Designing a minibinder against PurS

The target is the phosphoribosylformylglycinamidine synthase subunit PurS from the TACK group.

Target sequence: MPRFVALVEVWLKEGLVDAEGKSVKEALNDMGYSVINVRVGKVYRIEIEAESKERAEYLIDEICRRLLANPVKDRYKFSVHEA

Starting binder sequence: MSEEQREAIKEVLRTQAENSIEGLEEVSDELNEGNKELIEEPIENFKELLKFDKRLMSNLMEEGDLNEELEEAFEEYFETLKKIIKYLEEKLAQ

Predicted starting complex, target first:
């Protein structure tokens, strides 16, 4: 069965407060860096077997909706390519 | 289906419910401010999760893989999502 690699990015939705990003920004400003904004995200690298790229994309989207991204606060995007 | 596979599904359902509640708590101020996008989009997301997981439960039943304990886990999960949807719909109507 063909193998695929997905790179998934999960971020807080635009407009929500990113407390971790804000803390990092404040620390960088305290060190003297002129940092305007920091946002924190997660990246998942997932290896998956599927019959086609289209099927792999469907499965990855399902995984994102079920587990990786919070349905209230998160957005996600991903890319899939043959391994 | 093995008993380990059934336990894994129950854990996924439990984790999803917990994450959904945590997400609502984290945006409670924004919800109270009446930001319609932060209310409407999650409603749609939760409705899609319900449709998806009801189909999963139905498929497990048809294949003889749904025992009473797993069925109860699905039903508790569904009730949690329905309560969340109702809560958000009430917020939208305010």
């Amino acid at each position: 069965m063909p193998r695929f690699v997905a790179l998934v990015e999960v971020w807080l939705k635009e407009g929500l407060v990113d407390a971790e990003g804000k803390s990092v920004k404040e620390a960088l400003n305290d060190m003297g860096y002129s940092v305007i904004n920091v946002r924190v995200g997660k990246v998942y690298r997932i290896e998956i077997e599927a019959e086609s790229k289209e099927r792999a994309e469907y499965l990855i989207d399902e995984i994102c909706r079920r587990l990786l991204a919070n349905p209230v606060k998160d957005r996600y995007k991903f890319s899939v390519h043959e391994a | 289906m093995s008993e380990e596979q059934r336990e894994a599904i129950k854990e996924v359902l439990r984790t999803q419910a917990e994450n959904s509640i945590e997400g609502l708590e984290e945006v409670s101020d924004e919800l109270n401010e009446g930001n319609k996008e932060l209310i409407e989009e999650p409603i749609e997301n939760f409705k899609e999760l319900l449709k998806f997981d009801k189909r999963l439960m139905s498929n497990l039943m048809e294949e003889g893989d749904l025992n009473e304990e797993l069925e109860e886990a699905f039903e508790e999960y569904f009730e949690t999502l329905k309560k969340i949807i109702k809560y958000l719909e009430e917020k939208l109507a305010q």

All structures and all effects on binding described here are computed, not measured.

Mutant 1. Q16D, in the binder's first helix, is predicted to reduce affinity relative to the starting design. Q16 rests against the target's R66, whereas the mutant has no reliably modelled binding position. An acid near an arginine may look attractive, but aspartate is shorter than glutamine and may not reach as well.

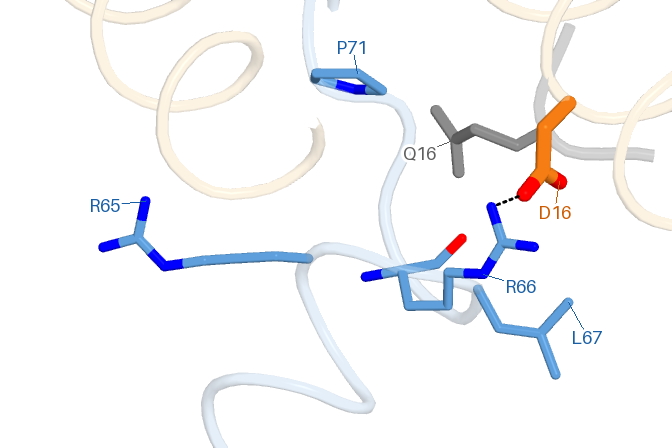
Q16D near target R65, R66, L67 and P71, with the old side chain in gray, the new one in orange and target residues in blue. Each close-up shows one of several predicted models, with close polar atoms joined by dashes; a bond that most other predictions lack is treated as absent in the text.

Mutant 2. Between Q16M and the starting design, the predicted advantage goes to the starting design. Methionine is long enough to replace glutamine against target R66, yet no convincing complex emerges. Taken with Q16D, this suggests that the site prefers both glutamine's length and its polar amide.

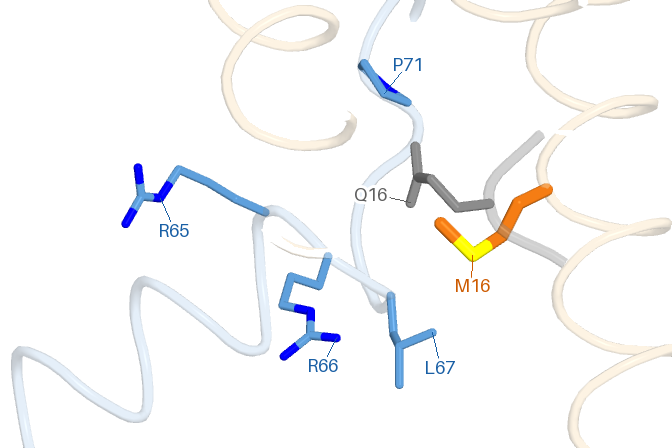
Q16M beside target R65, R66, L67 and P71.

Mutant 3. The binder bearing L49F, in the second helix, is predicted to perform like the starting design. Leucine and phenylalanine both lie against target R65 and P71. The ring seems to fit without finding a new partner, and L49 stays.

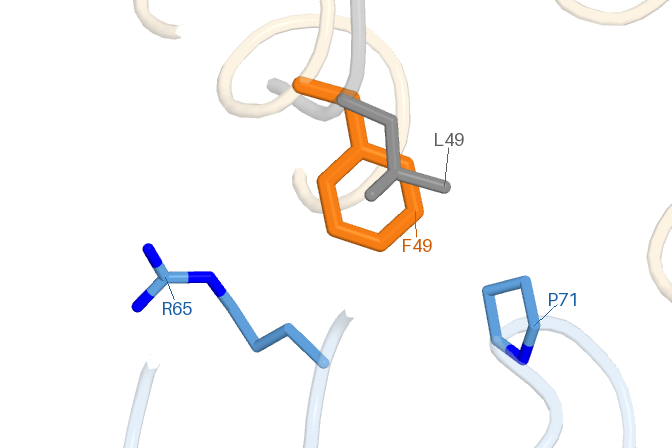
L49F with target R65 and P71.

Mutant 4. For E41V, the predicted outcome is a loss of affinity. E41, in the binder's second helix, forms a salt bridge with K13 in a target loop. Valine cannot pair with that charge, which probably explains why the binder's placement becomes uncertain.

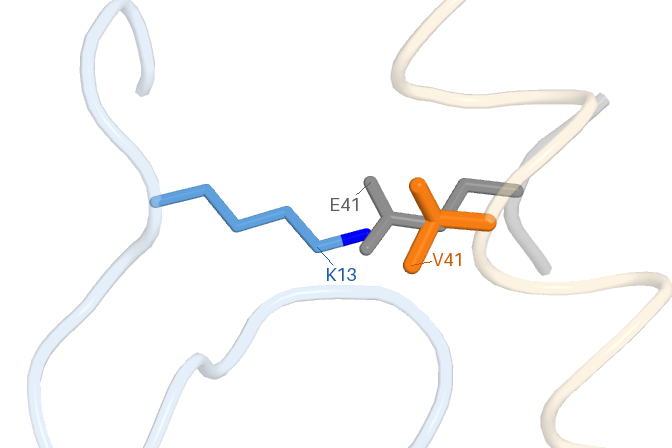
E41V near target K13.

Mutant 5. When F46Q is applied, binding is expected to weaken. F46, in the binder's second helix, covers the target's loop residues P71 and V72, but glutamine yields no dependable model of the complex. A polar amide is probably a poor substitute for a ring on this nonpolar patch.

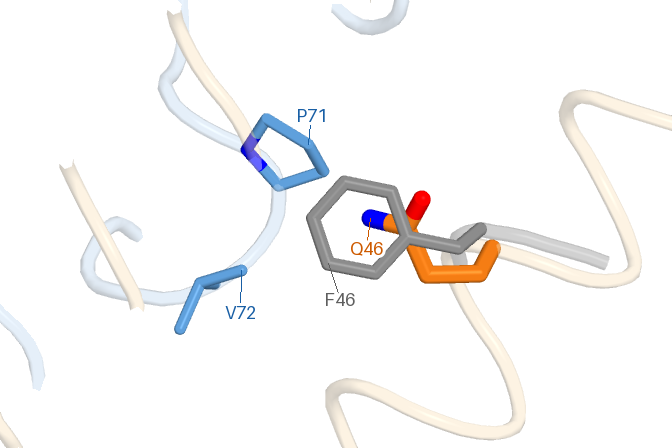
F46Q with target P71 and V72.

Mutant 6. In the F52W mutant, the binder's predicted hold on the target is about the same. F52, in the second helix, leans on E62 and R66 of a target helix, and tryptophan reaches target R65 as well. The added contact brings no clear benefit, so F52 stays.

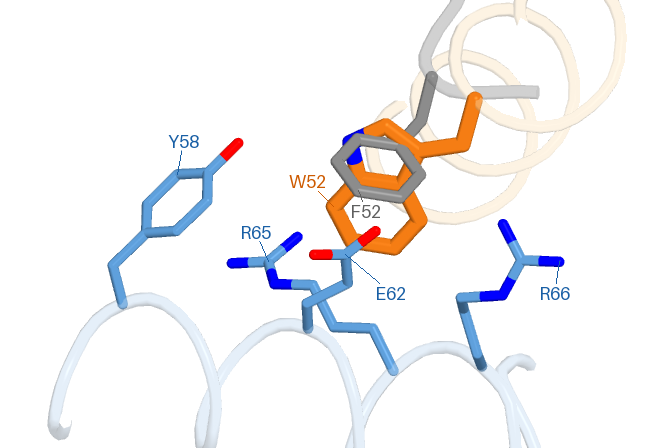
F52W among target Y58, E62, R65 and R66.

Mutant 7. L13Y, in the binder's first helix, is computed to lower affinity. Leucine only grazes target R66, and with tyrosine the binder cannot be placed reliably. So slight an original contact does not explain the loss.

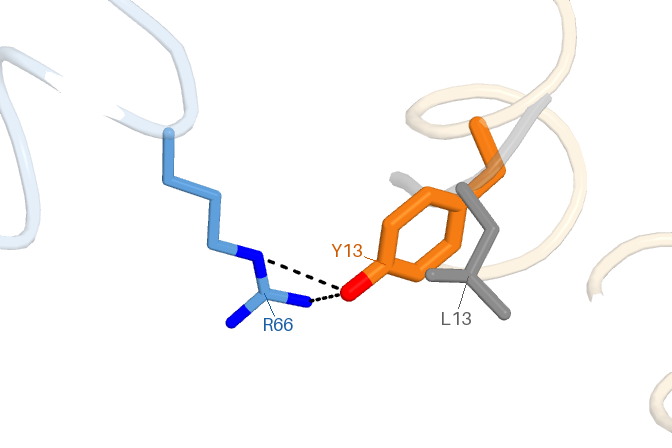
L13Y near target R66.

Mutant 8. Comparing D53L with the starting design, predicted binding favors the starting design. D53, in the binder's second helix, makes a salt bridge with target R66, while leucine leaves the complex poorly defined. The side chains are similar in size, so the missing negative charge is the likely cause.

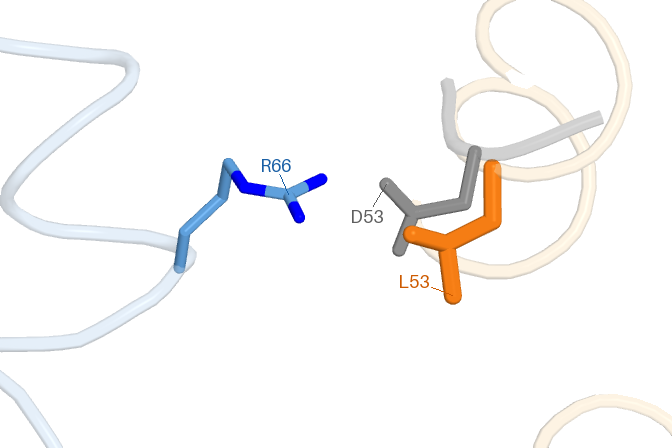
D53L beside target R66, with the mutant superimposed on the earlier design's pose.

Mutant 9. The binder bearing N19D is expected to perform much like the starting design. With either residue, this first-helix position hydrogen-bonds to target N70 through its backbone, which may be why the swap matters little. N19 is retained.

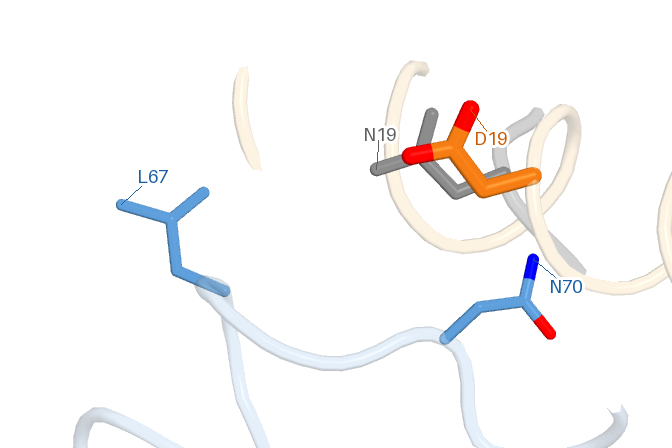
N19D with target L67 and N70.

Mutant 10. For L49M, the prediction is essentially no change in affinity. Methionine keeps leucine's contact with target P71 but gives up target R65, while binder V12 gains a contact with target R66. Together with L49F, this suggests that position 49 tolerates various sizeable hydrophobic residues. The mutation is not kept.

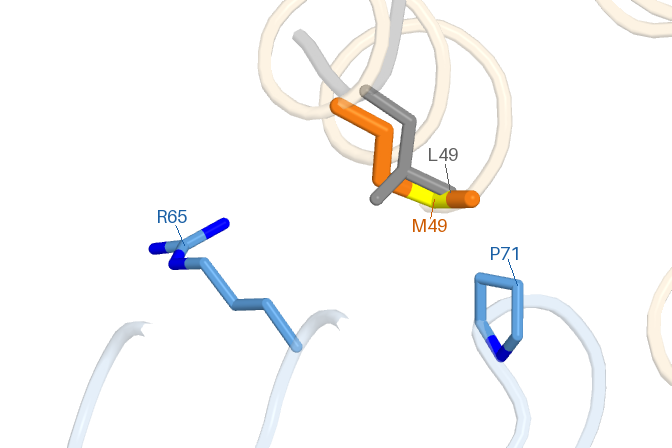
L49M beside target R65 and P71.

Mutant 11. With N45F applied, contact with the target is predicted to weaken. N45, in the binder's second helix, hydrogen-bonds to the backbone of target P71, and the mutant has no trustworthy bound arrangement. Phenylalanine cannot donate that bond, and its ring may also crowd the loop.

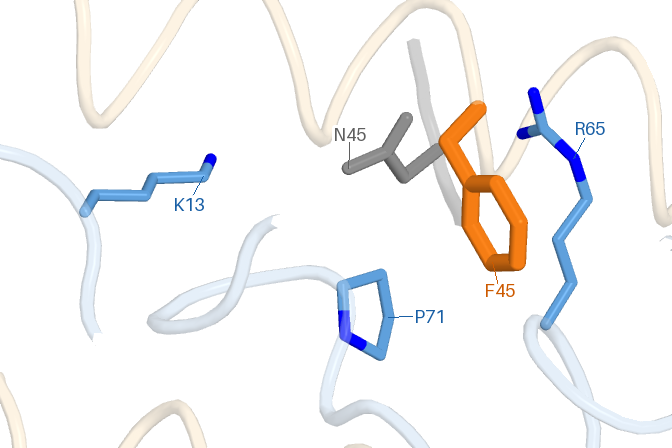
N45F among target K13, R65 and P71.

Mutant 12. In the G23F mutant, the binder's modelled hold is weaker. G23, in the first helix, just brushes target N70 and V72, and phenylalanine leaves the docking uncertain. Light contact need not mean an empty pocket: glycine may be what lets the helix approach this loop.

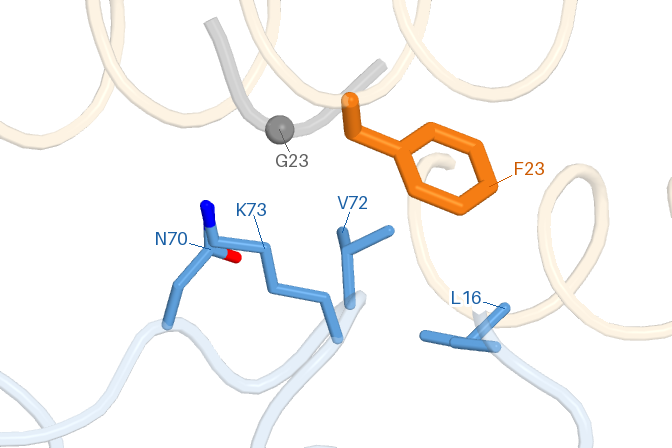
G23F near target L16, N70, V72 and K73.

Mutant 13. E26K is predicted to be an affinity-reducing mutation. E26, in the binder's first helix, lies along target K73 and forms a salt bridge with it. Reversing the charge gives no well-defined complex, plausibly because two lysines now repel each other.

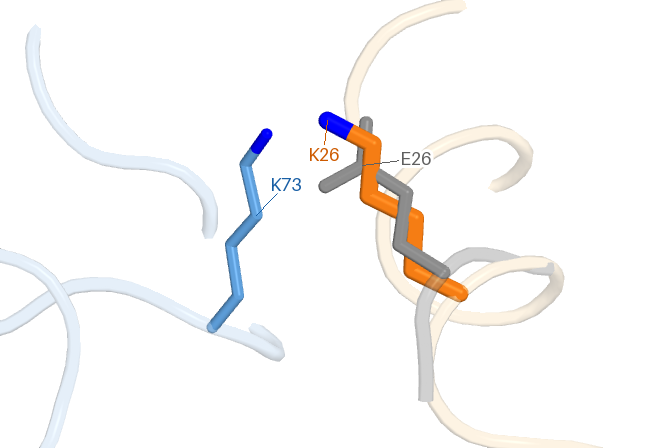
E26K beside target K73, with the mutant superimposed on the earlier design's pose.

Mutant 14. Between P42A and the starting design, the predicted advantage goes to the mutant. P42, in the binder's second helix, sits against target V72, whereas alanine makes only glancing contact with target K13, P71 and V72. These contacts do not explain the gain, but proline lacks a backbone NH, and replacing it may let the helix settle more favorably. P42A is carried forward as the best design so far.

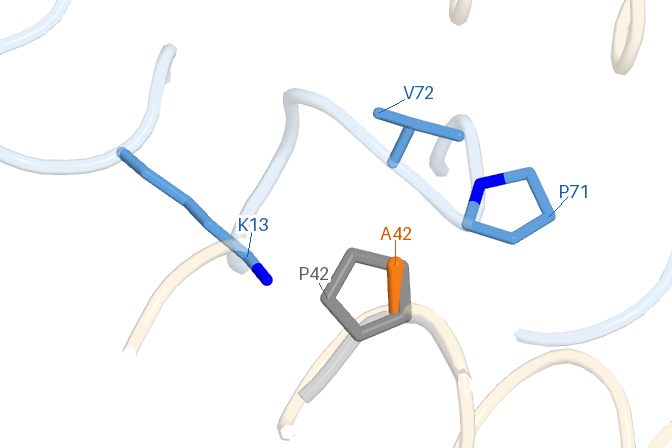
P42A with target K13, P71 and V72.

Mutant 15. The binder bearing N45S in addition is predicted to outperform the best design so far by a wide margin. Like asparagine in this background, serine touches target P71 and hydrogen-bonds to its backbone, but it also bonds to target K13. Elsewhere, binder Q16 trades packing against target R66 for hydrogen bonds to that residue and to the backbone of target R65. Binder V27 gains contact with target K73, while binder R55 loses a hydrogen bond to target Y58. Read alongside N45F, this suggests that a small hydrogen-bond donor here lets the whole interface seat better. N45S is kept.

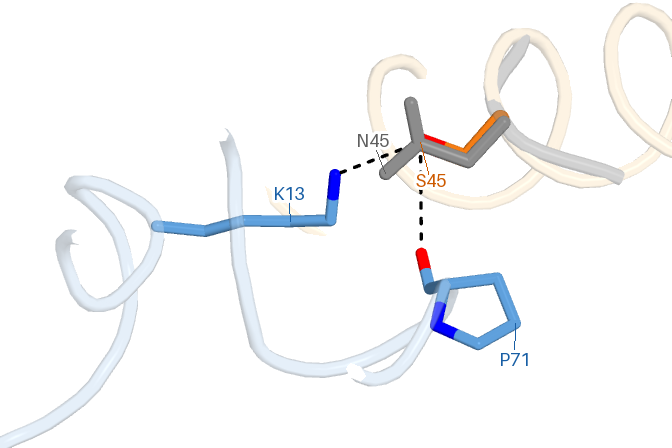
N45S with target K13 and P71, the previous binder superimposed on the new pose.

Mutant 16. For D53T, made on P42A/N45S, the predicted outcome is a large loss of affinity. The salt bridge to target R66 gives way to a hydrogen bond. Binder Q16 also loses its bonds to target R65 and R66, and binder V27 leaves target K73; a new contact between binder E48 and target R65 does not compensate. As with D53L, charge appears to matter, perhaps because it holds the arginine in place for other partners.

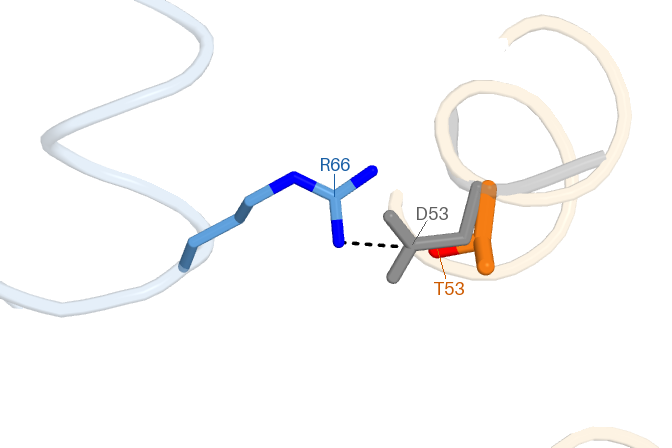
D53T near target R66, the previous binder superimposed on the new pose.

Mutant 17. When D53A is applied to P42A/N45S, binding is expected to weaken greatly. Alanine cannot form the salt bridge to target R66, and no credible bound structure results. Nonpolar, polar and small replacements all fare worse, pointing to the carboxylate as the important feature. D53 stays.

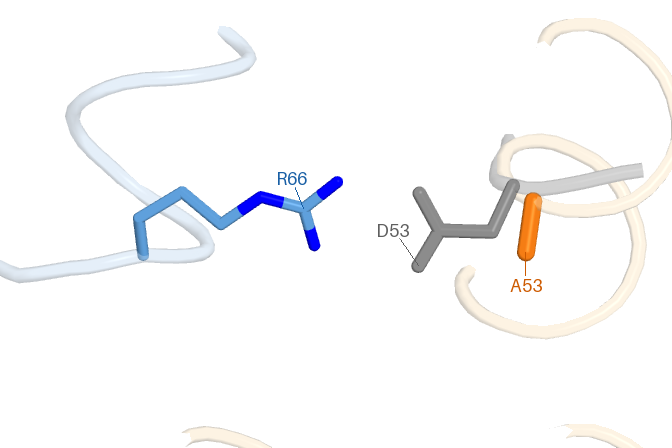
D53A beside target R66, with the mutant superimposed on the earlier design's pose.

Mutant 18. In the A42I mutant, the binder's predicted hold is much stronger than in the best design so far. In P42A/N45S, alanine rests on target V72; isoleucine keeps that contact and also presses against target K13. Binder N35 loses a hydrogen bond to the backbone of target G15. Isoleucine probably fills the space between the valine and the lysine's hydrocarbon stem without proline's backbone constraint. A42I is kept.

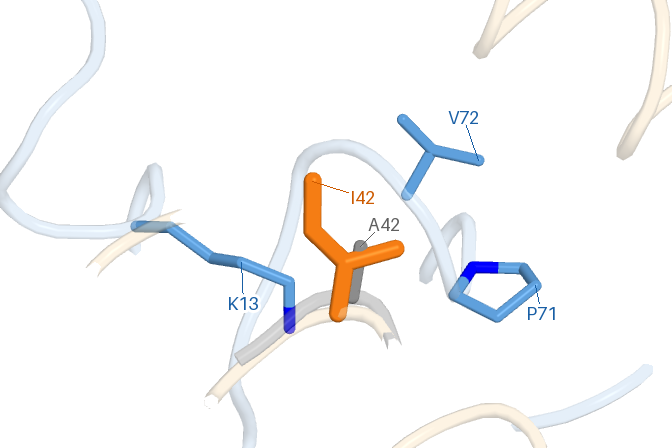
A42I with target K13, P71 and V72.

The best design overall is P42I/N45S relative to the start. It is predicted to bind far better, and its interface is modelled with confidence.

Final binder sequence: MSEEQREAIKEVLRTQAENSIEGLEEVSDELNEGNKELIEEIIESFKELLKFDKRLMSNLMEEGDLNEELEEAFEEYFETLKKIIKYLEEKLAQ

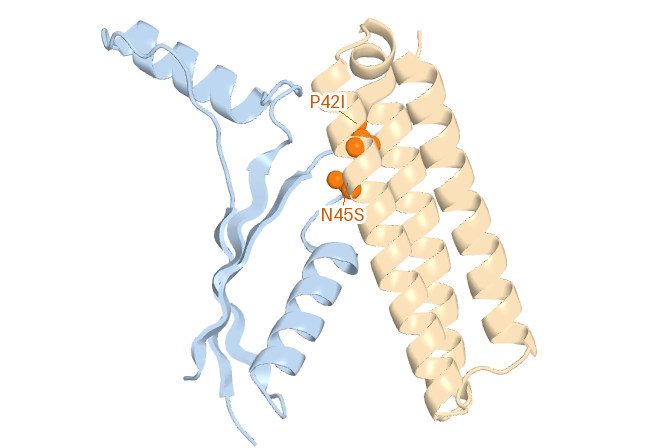
The whole final complex, with the target in pale blue, the binder in pale orange and the side chains that differ from the start as orange spheres.

The predictions favor a binder that covers the target's L16, P71 and V72 with hydrophobic side chains, here L24, V27, L38, I42 and F46. The gains come from two binder positions: 42 does best with isoleucine, ahead of alanine and then proline, and 45 with a small donor, serine, linking target K13 to the backbone of target P71. Around this patch, they favor acids facing the target's basic residues: binder E26, E41 and D53 pair with target K73, K13 and R66, respectively. Binder Q16 supplies a long, neutral polar side chain for target R65 and R66.

There is latitude, though no predicted gain, for aspartate at binder position 19, phenylalanine or methionine at 49, and tryptophan at 52. The predictions argue against removing or reversing the paired charges, replacing Q16 with aspartate or methionine, making position 46 polar, or putting large aromatic rings at 13, 23 or 45.